Client: The target is a CRM domain-containing protein from Betaproteobacteria.

Target sequence: MMLNNKQIKALKAEAHHLKTTVSIGSKGITNQVISEITNTINFHELIKIQIQSDTKEDRLKIAKEICQATESEFVQLIGKQAVIFKRKDEESKFSI

Starting antibody Fv: VH: DVQLQESGPSLVKPSQTLSLTCSVTGDSITRRPNSWIRKFPGNRLEYMGYVDYSGDTFYNPSLKSRISITRDTSKNQYYLDLNSVTTEDTATYYCANSNMRYWGQGTLVTVSA VL: DIVLTQSPATLSVTPGNSVSLSCRASQSVDYRLHWYQQKSHESPRLLIKYIDFRQSGIPSRFSGSGSGTDFTLSINSVETEDFGMYFCQQGSDSLSTFGGGTKLEIK

Predicted complex (target, then binder):
Amino acid sequence: MMLNNKQIKALKAEAHHLKTTVSIGSKGITNQVISEITNTINFHELIKIQIQSDTKEDRLKIAKEICQATESEFVQLIGKQAVIFKRKDEESKFSI
Amino acid sequence: DVQLQESGPSLVKPSQTLSLTCSVTGDSITRRPNSWIRKFPGNRLEYMGYVDYSGDTFYNPSLKSRISITRDTSKNQYYLDLNSVTTEDTATYYCANSNMRYWGQGTLVTVSA
Amino acid sequence: DIVLTQSPATLSVTPGNSVSLSCRASQSVDYRLHWYQQKSHESPRLLIKYIDFRQSGIPSRFSGSGSGTDFTLSINSVETEDFGMYFCQQGSDSLSTFGGGTKLEIK
Repeated sequence: MMLNNKQIKALKAEAHHLKTTVSIGSKGITNQVISEITNTINFHELIKIQIQSDTKEDRLKIAKEICQATESEFVQLIGKQAVIFKRKDEESKFSI
Repeated sequence: DVQLQESGPSLVKPSQTLSLTCSVTGDSITRRPNSWIRKFPGNRLEYMGYVDYSGDTFYNPSLKSRISITRDTSKNQYYLDLNSVTTEDTATYYCANSNMRYWGQGTLVTVSA
Repeated sequence: DIVLTQSPATLSVTPGNSVSLSCRASQSVDYRLHWYQQKSHESPRLLIKYIDFRQSGIPSRFSGSGSGTDFTLSINSVETEDFGMYFCQQGSDSLSTFGGGTKLEIK
């Protein structure tokens, strides 16, 4: 699913109050990290993850790789925090 | 798999209303935004507007006085009405779901006297 | 409106060679730049979303790159089924817009 401008604005507003649920350390993206993110996003649908990388370019690349691996949508990257979204097929908390 | 099929007249006279139906299968139209796009002769694509899962609409400002997009959730269909057409509205009309992730086959509508 | 300018308008290539298609935006489109393929008598097909997210079922010879206002679709080792029209599209503004397209044809 691609997110349009209205959807992105709504998700950013919802994400403003989220706390980081998963952190990606110096070891980067591992199978264990992808599995943890997959379980977390399948339950919460909208999550904030911390990416411990020194450059914005690397953090963006990591966030996109995570989205591809978890079949989630990229919402935003602010500093070291990335917001990603994956709507449940059933019983979703989000109407978008 | 989401599938979309446009239906409606292939010929419309100037000043009339162009009315098209998009029939959607494989998912509910209440789950994703549903759009209309048209392709003019010469391969130019124009985004016309959407109806979202809550029933809110957005219309291309160039069409806003003439366009209406509605839906019938019980039939899993959504509709395009374009009023006061001219020959410049001749185009292939596409419906699309999930912000243009999935497209219908397209239907050519010719506006001619 | 955000204007997307695609170049070249037509690109002639011998199968097996690699090509790059350009899309330039009149202002920043952030990450919301997408690429579509449209073959004769078919509807547009989403190839790549968000600059470089190749969609399921799209061959790995397709890749996207770029940032800000300058974007590229690359096709390594063009195959005969790749000929057709390619459009870029932006979803950054409330009004989505498309580029004018690049026709990829056999040399």

Consultant: All structures and binding effects discussed here are computed, and none is measured.

Client: Numbering sequentially along the heavy chain (HC) and light chain (LC), what does HC R31S + LC F53V do?

Consultant: It comes out behind in the prediction. HC Arg31, in CDR-H1, hydrogen-bonds to the backbone of target Asp89, though it lies near the like-charged Arg87. LC Phe53, in CDR-L2, rests against target Lys64 and Cys67. The variant cannot be placed reliably, so its contacts are unknown, and the starting design remains the parent sequence.

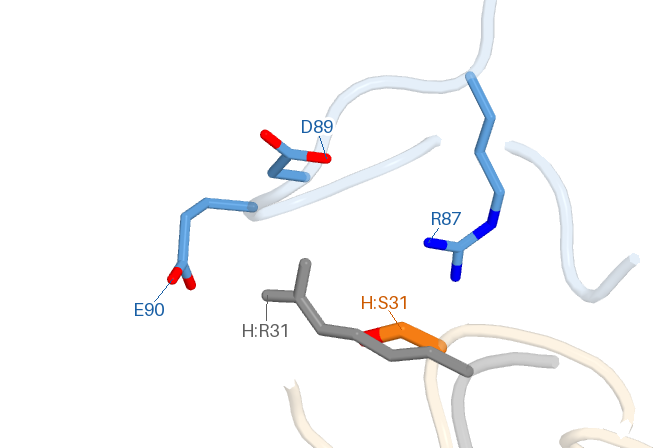
HC R31S near target Arg87, Asp89 and Glu90, with the old side chain gray, the new one orange and target residues blue. Only one of the repeated predictions is pictured each time, with dashes for its possible hydrogen bonds; the discussion ignores those that don't recur across predictions.

Client: What about HC R101D, in CDR-H3?

Consultant: This is expected to be a much weaker binder. HC Arg101 only grazes target Met2, and the variant has no dependable pose. So faint a contact does not explain the size of the drop.

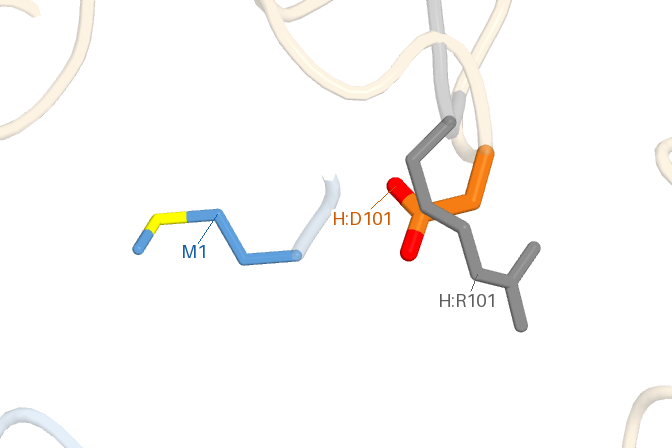
HC R101D near target Met1, with the variant laid onto the earlier design's pose.

Client: And HC R32Q, in CDR-H1?

Consultant: The prediction puts it ahead, and it becomes the parent sequence. Glutamine keeps the arginine's packing against target Met1 without placing a positive charge near Arg87, which plausibly relieves repulsion. Elsewhere, LC Arg32 gains a hydrogen bond to the backbone of target Val75, and the LC Tyr50 backbone gains one to target Lys64.

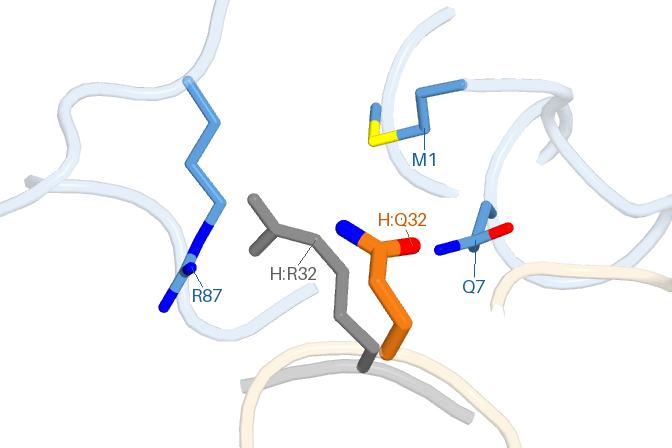
HC R32Q with target Met1, Gln7 and Arg87.

Client: How does HC Y53I + LC Y31V fare?

Consultant: It is expected to be a stronger binder, so both substitutions carry forward. In CDR-H2, HC Ile53 still packs against target Ser95 and Ile96, giving up the tyrosine's hydrogen bond to the Ser95 backbone. In CDR-L1, LC Val31 covers target Leu60 and Phe74 as tyrosine did. HC Arg31 also no longer sits close to target Arg87. Compact hydrophobic side chains seem sufficient at both patches, though their contributions cannot be separated.

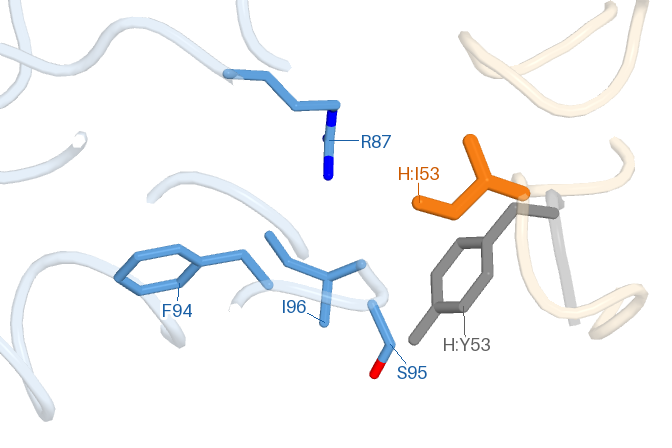
HC Y53I with target Arg87, Phe94, Ser95 and Ile96.

Client: What happens with HC N99L + LC F53S?

Consultant: The pair falls behind in the prediction. HC Asn99, in CDR-H3, hydrogen-bonds to target Asn4, Gln7 and the Met2 backbone. Leucine lies against Met2, Leu3 and Asn4, but its side chain cannot form those bonds. LC Ser53 only brushes target Lys64 and Gln68, whereas phenylalanine packs on Gln68 in the parent sequence. Either loss could matter.

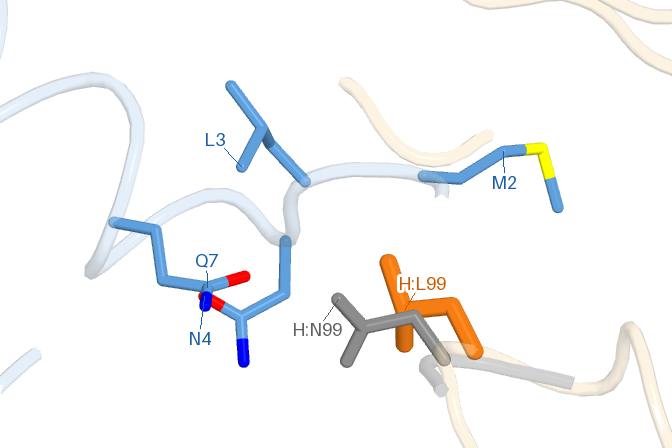
HC N99L with target Met2, Leu3, Asn4 and Gln7.

Client: And HC Y50H + HC R101M?

Consultant: It comes out about level in the prediction, and the parent sequence stays. In CDR-H2, HC His50 retains only a trace of the tyrosine's contact with target Asn4. HC Met101 packs against target Met1, which arginine hardly reaches. A loss and a gain may cancel, or neither may matter much.

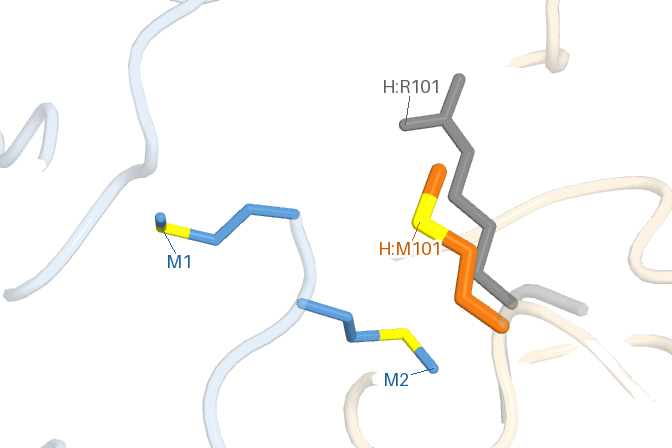
HC R101M with target Met1 and Met2.

Client: What does HC D56H + LC D93P give?

Consultant: A much weaker binder is expected. HC Asp56, in CDR-H2, forms a salt bridge with target Lys6, while LC Asp93, in CDR-L3, just skims target Asn5. Histidine removes the negative charge and proline could constrain the loop, but with no trustworthy pose the cause stays open.

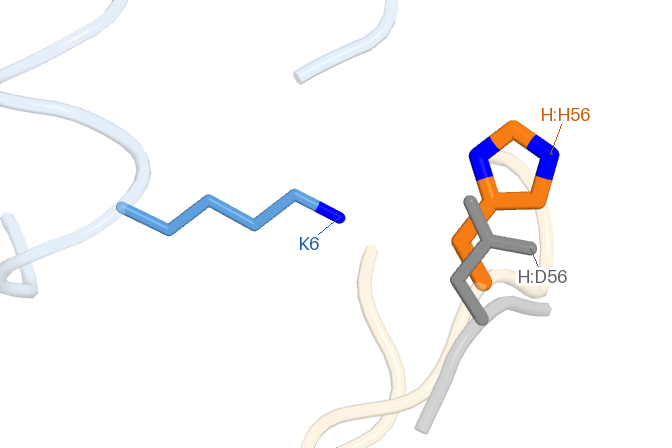
HC D56H with target Lys6.

Client: How about HC N99S alone?

Consultant: It comes out behind in the prediction. Serine contacts target Met1 and Met2 but loses the asparagine's hydrogen bonds to Asn4, Gln7 and the Met2 backbone, although HC Tyr50 gains contact with target Lys6. Those bonds appear useful in this parent sequence, and serine may be too short to supply them.

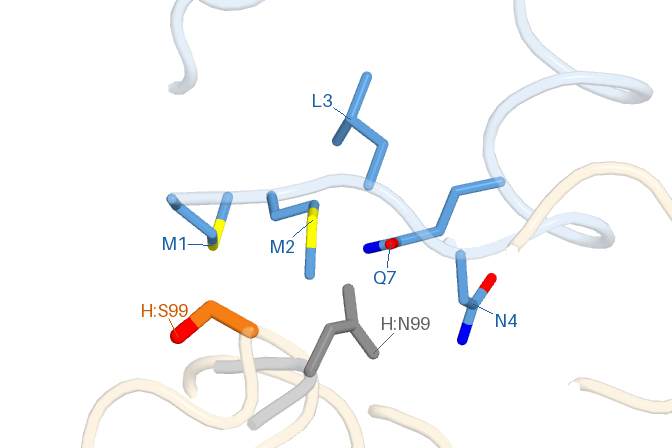
HC N99S with target Met1, Met2, Leu3, Asn4 and Gln7.

Client: And LC S94D, in CDR-L3?

Consultant: This one is expected to be a stronger binder and becomes the parent sequence. Serine scarcely meets target Asn5, whereas aspartate hydrogen-bonds to it and forms a salt bridge with Lys9 on the same helix. A carboxylate suits an amide and a positive charge lying together, which probably explains the gain. The HC Arg31 backbone also picks up a hydrogen bond to target Arg87.

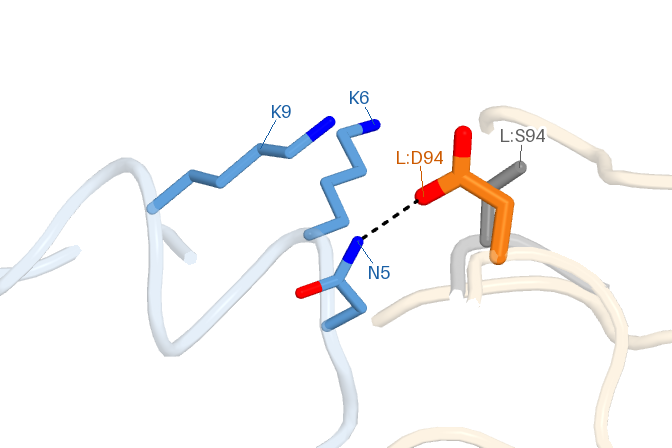
LC S94D with target Asn5, Lys6 and Lys9.

Client: What comes of LC H34V + LC Y50R?

Consultant: The prediction leaves it far behind. LC His34, in CDR-L1, packs against target Met2. LC Tyr50, in CDR-L2, hydrogen-bonds to target Glu73, lies against Lys64 and bonds to that lysine through its backbone. No reliable pose emerges. Valine might leave Met2 poorly covered, or arginine might repel Lys64, but both explanations are conjecture.

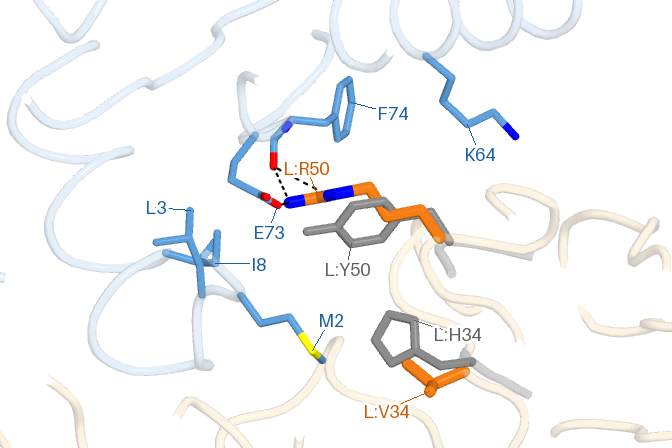
LC Y50R + LC H34V with target Met2, Leu3, Ile8, Lys64, Glu73 and Phe74.

Client: What about HC R101D + LC F53V?

Consultant: Together they come out ahead in the prediction and join the parent sequence. HC Asp101 packs against target Met1 and hydrogen-bonds to its backbone, replacing the arginine's glancing contacts. LC Val53 rests on target Lys64, where phenylalanine rested on Gln68. CDR-H3 also changes its grip: HC Ser98 gains a backbone-to-backbone bond with target Met2, and HC Asn99 trades its bonds to target Asn4 and Gln7 for one to the Leu3 backbone.

Both substitutions appeared in losing trials on the starting design, so their value seems to depend on the surrounding sequence.

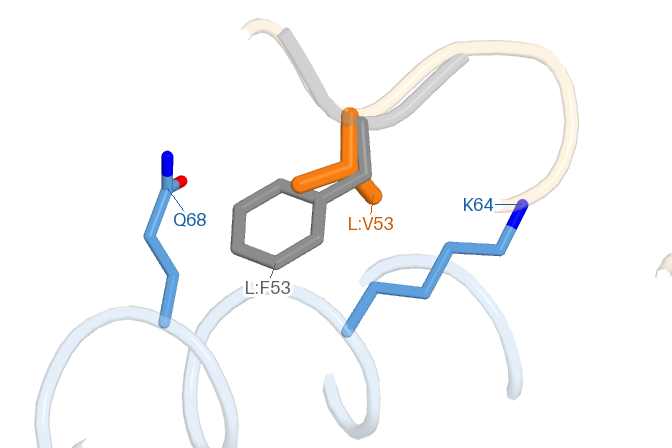
LC F53V with target Lys64 and Gln68.

Client: And HC Q32R + HC D56S + LC G91V?

Consultant: That combination is expected to be a far weaker binder. HC Arg32 still contacts target Met1 but restores a charge disfavored earlier. HC Ser56 loses the salt bridge to target Lys6, and LC Val91, in CDR-L3, adds bulk while only grazing target Leu3 and Asn5. HC Arg31 switches its salt bridge from target Asp89 to Glu90, and hydrogen bonds disappear between HC Ser54 and target Ser95 and between HC Ser98 and target Met2. No single substitution can be blamed.

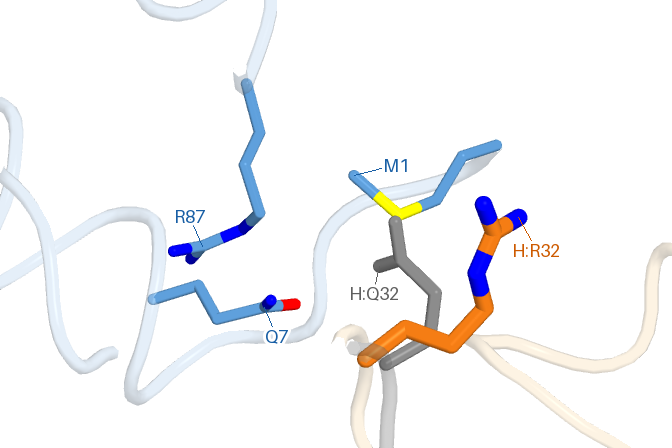
HC Q32R with target Met1, Gln7 and Arg87.

Client: How does HC N99A + HC M100L + LC D93H do?

Consultant: It moves ahead in the prediction, and all three are kept. HC Ala99 still packs against target Met2 and Leu3, losing the Asn4 contact and the bond to Leu3. HC residue 100 has no steady target contact before or after, and LC His93 only skims target Asn5, as aspartate did.

HC Ser98 exchanges its Met2 bond for one to target Asn4. HC Asp101 now packs against target Met2 and bonds to its backbone instead of Met1's, while the HC Asp56 salt bridge to target Lys6 disappears. Asparagine may have become dispensable once its original bonding pattern changed, but the gain belongs to the set.

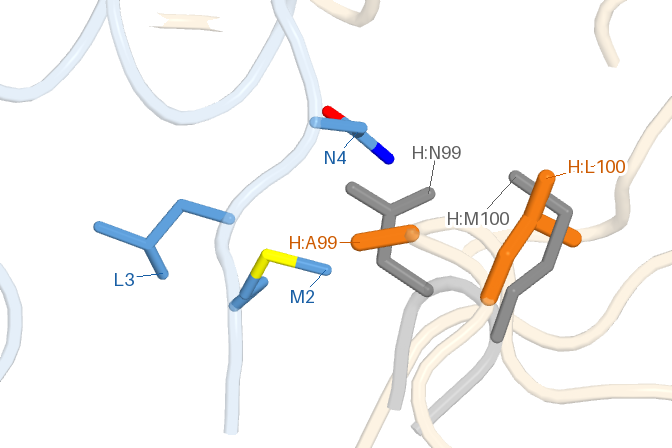
HC N99A + HC M100L with target Met2, Leu3 and Asn4.

Client: What about HC R31Y + LC V31Y + LC I51D?

Consultant: Expect a weaker binder, going by the prediction. HC Arg31 forms a salt bridge with target Asp89 and hydrogen-bonds to the Lys88 and Asp89 backbones, whereas tyrosine merely brushes Arg87. LC Tyr31 keeps the Leu60 and Phe74 contacts and adds a hydrogen bond to target Lys56. LC residue 51, in CDR-L2, hardly meets target Lys64 in either form. LC Asp30 gains a salt bridge to target Lys12, but losing the arginine's network may outweigh these additions.

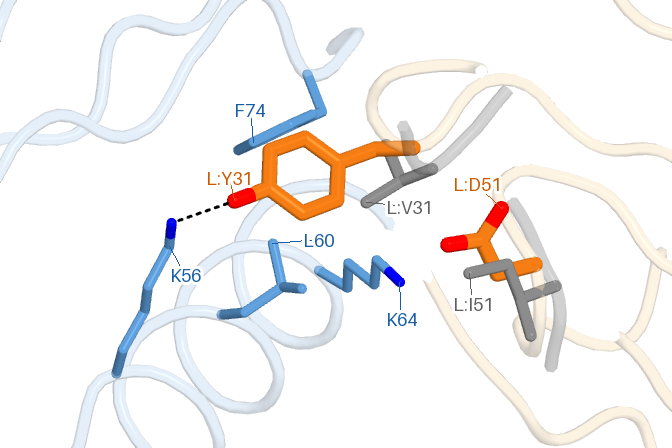
LC V31Y + LC I51D with target Lys56, Leu60, Lys64 and Phe74.

Client: And HC D101N?

Consultant: It comes out behind in the prediction. Asparagine keeps the Met1 contact but loses both the packing and the backbone bond with target Met2. HC Ser98 also lets go of target Asn4, and HC Tyr102 of target Met1, though the LC Arg54 backbone gains a bond to target Gln68. Since the side chains are similar in size, the carboxylate seems to matter in this setting.

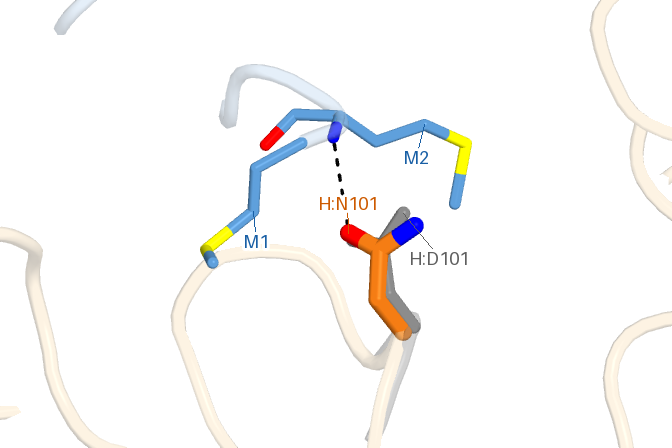
HC D101N with target Met1 and Met2.

Client: Which design is best overall?

Consultant: The one carrying HC R32Q + Y53I + N99A + M100L + R101D and LC Y31V + F53V + D93H + S94D. It is expected to be a much stronger binder than the start, with a confidently modelled interface.

Its sequence is: VH: DVQLQESGPSLVKPSQTLSLTCSVTGDSITRQPNSWIRKFPGNRLEYMGYVDISGDTFYNPSLKSRISITRDTSKNQYYLDLNSVTTEDTATYYCANSALDYWGQGTLVTVSA VL: DIVLTQSPATLSVTPGNSVSLSCRASQSVDVRLHWYQQKSHESPRLLIKYIDVRQSGIPSRFSGSGSGTDFTLSINSVETEDFGMYFCQQGSHDLSTFGGGTKLEIK

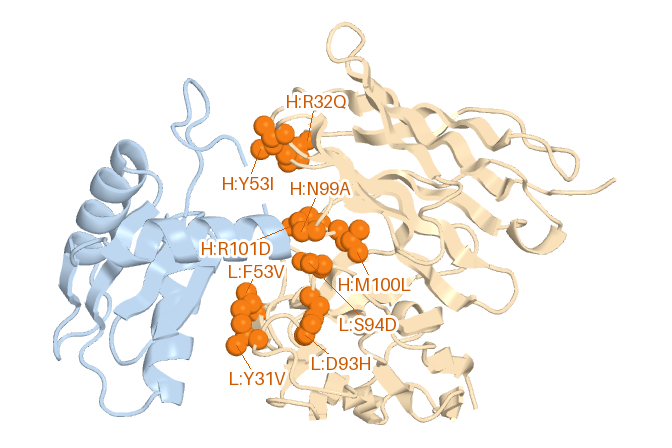
The whole final complex, with the target pale blue, the binder pale orange and side chains that differ from the start as orange spheres.

Client: What does this target want from a binder?

Consultant: The predictions favor enclosing the target's N-terminal loop, especially Met2, with HC Ala99 and Asp101 and LC His34, Leu46, Lys49 and Tyr50, while HC Ser98 bonds to target Asn4.

Around that center they favor matched charges: LC Asp94 with target Lys9, HC Asp52 with Lys6, LC Asp52 with Lys64, LC Lys49 with Glu73 and HC Arg31 with Asp89. Compact hydrophobic side chains serve at HC 53 against target Ile96, LC 31 against Leu60 and Phe74, and LC 53 against Lys64 and Gln68.

They disfavor arginine at HC 32, near target Arg87, and asparagine in place of HC Asp101. Combinations replacing HC Arg31, HC Asp56, or LC His34 and Tyr50 also fall behind, though no trial isolates those residues. Preferences at HC 99 and 101 appear to depend on context, so neither should be transplanted without checking its surroundings.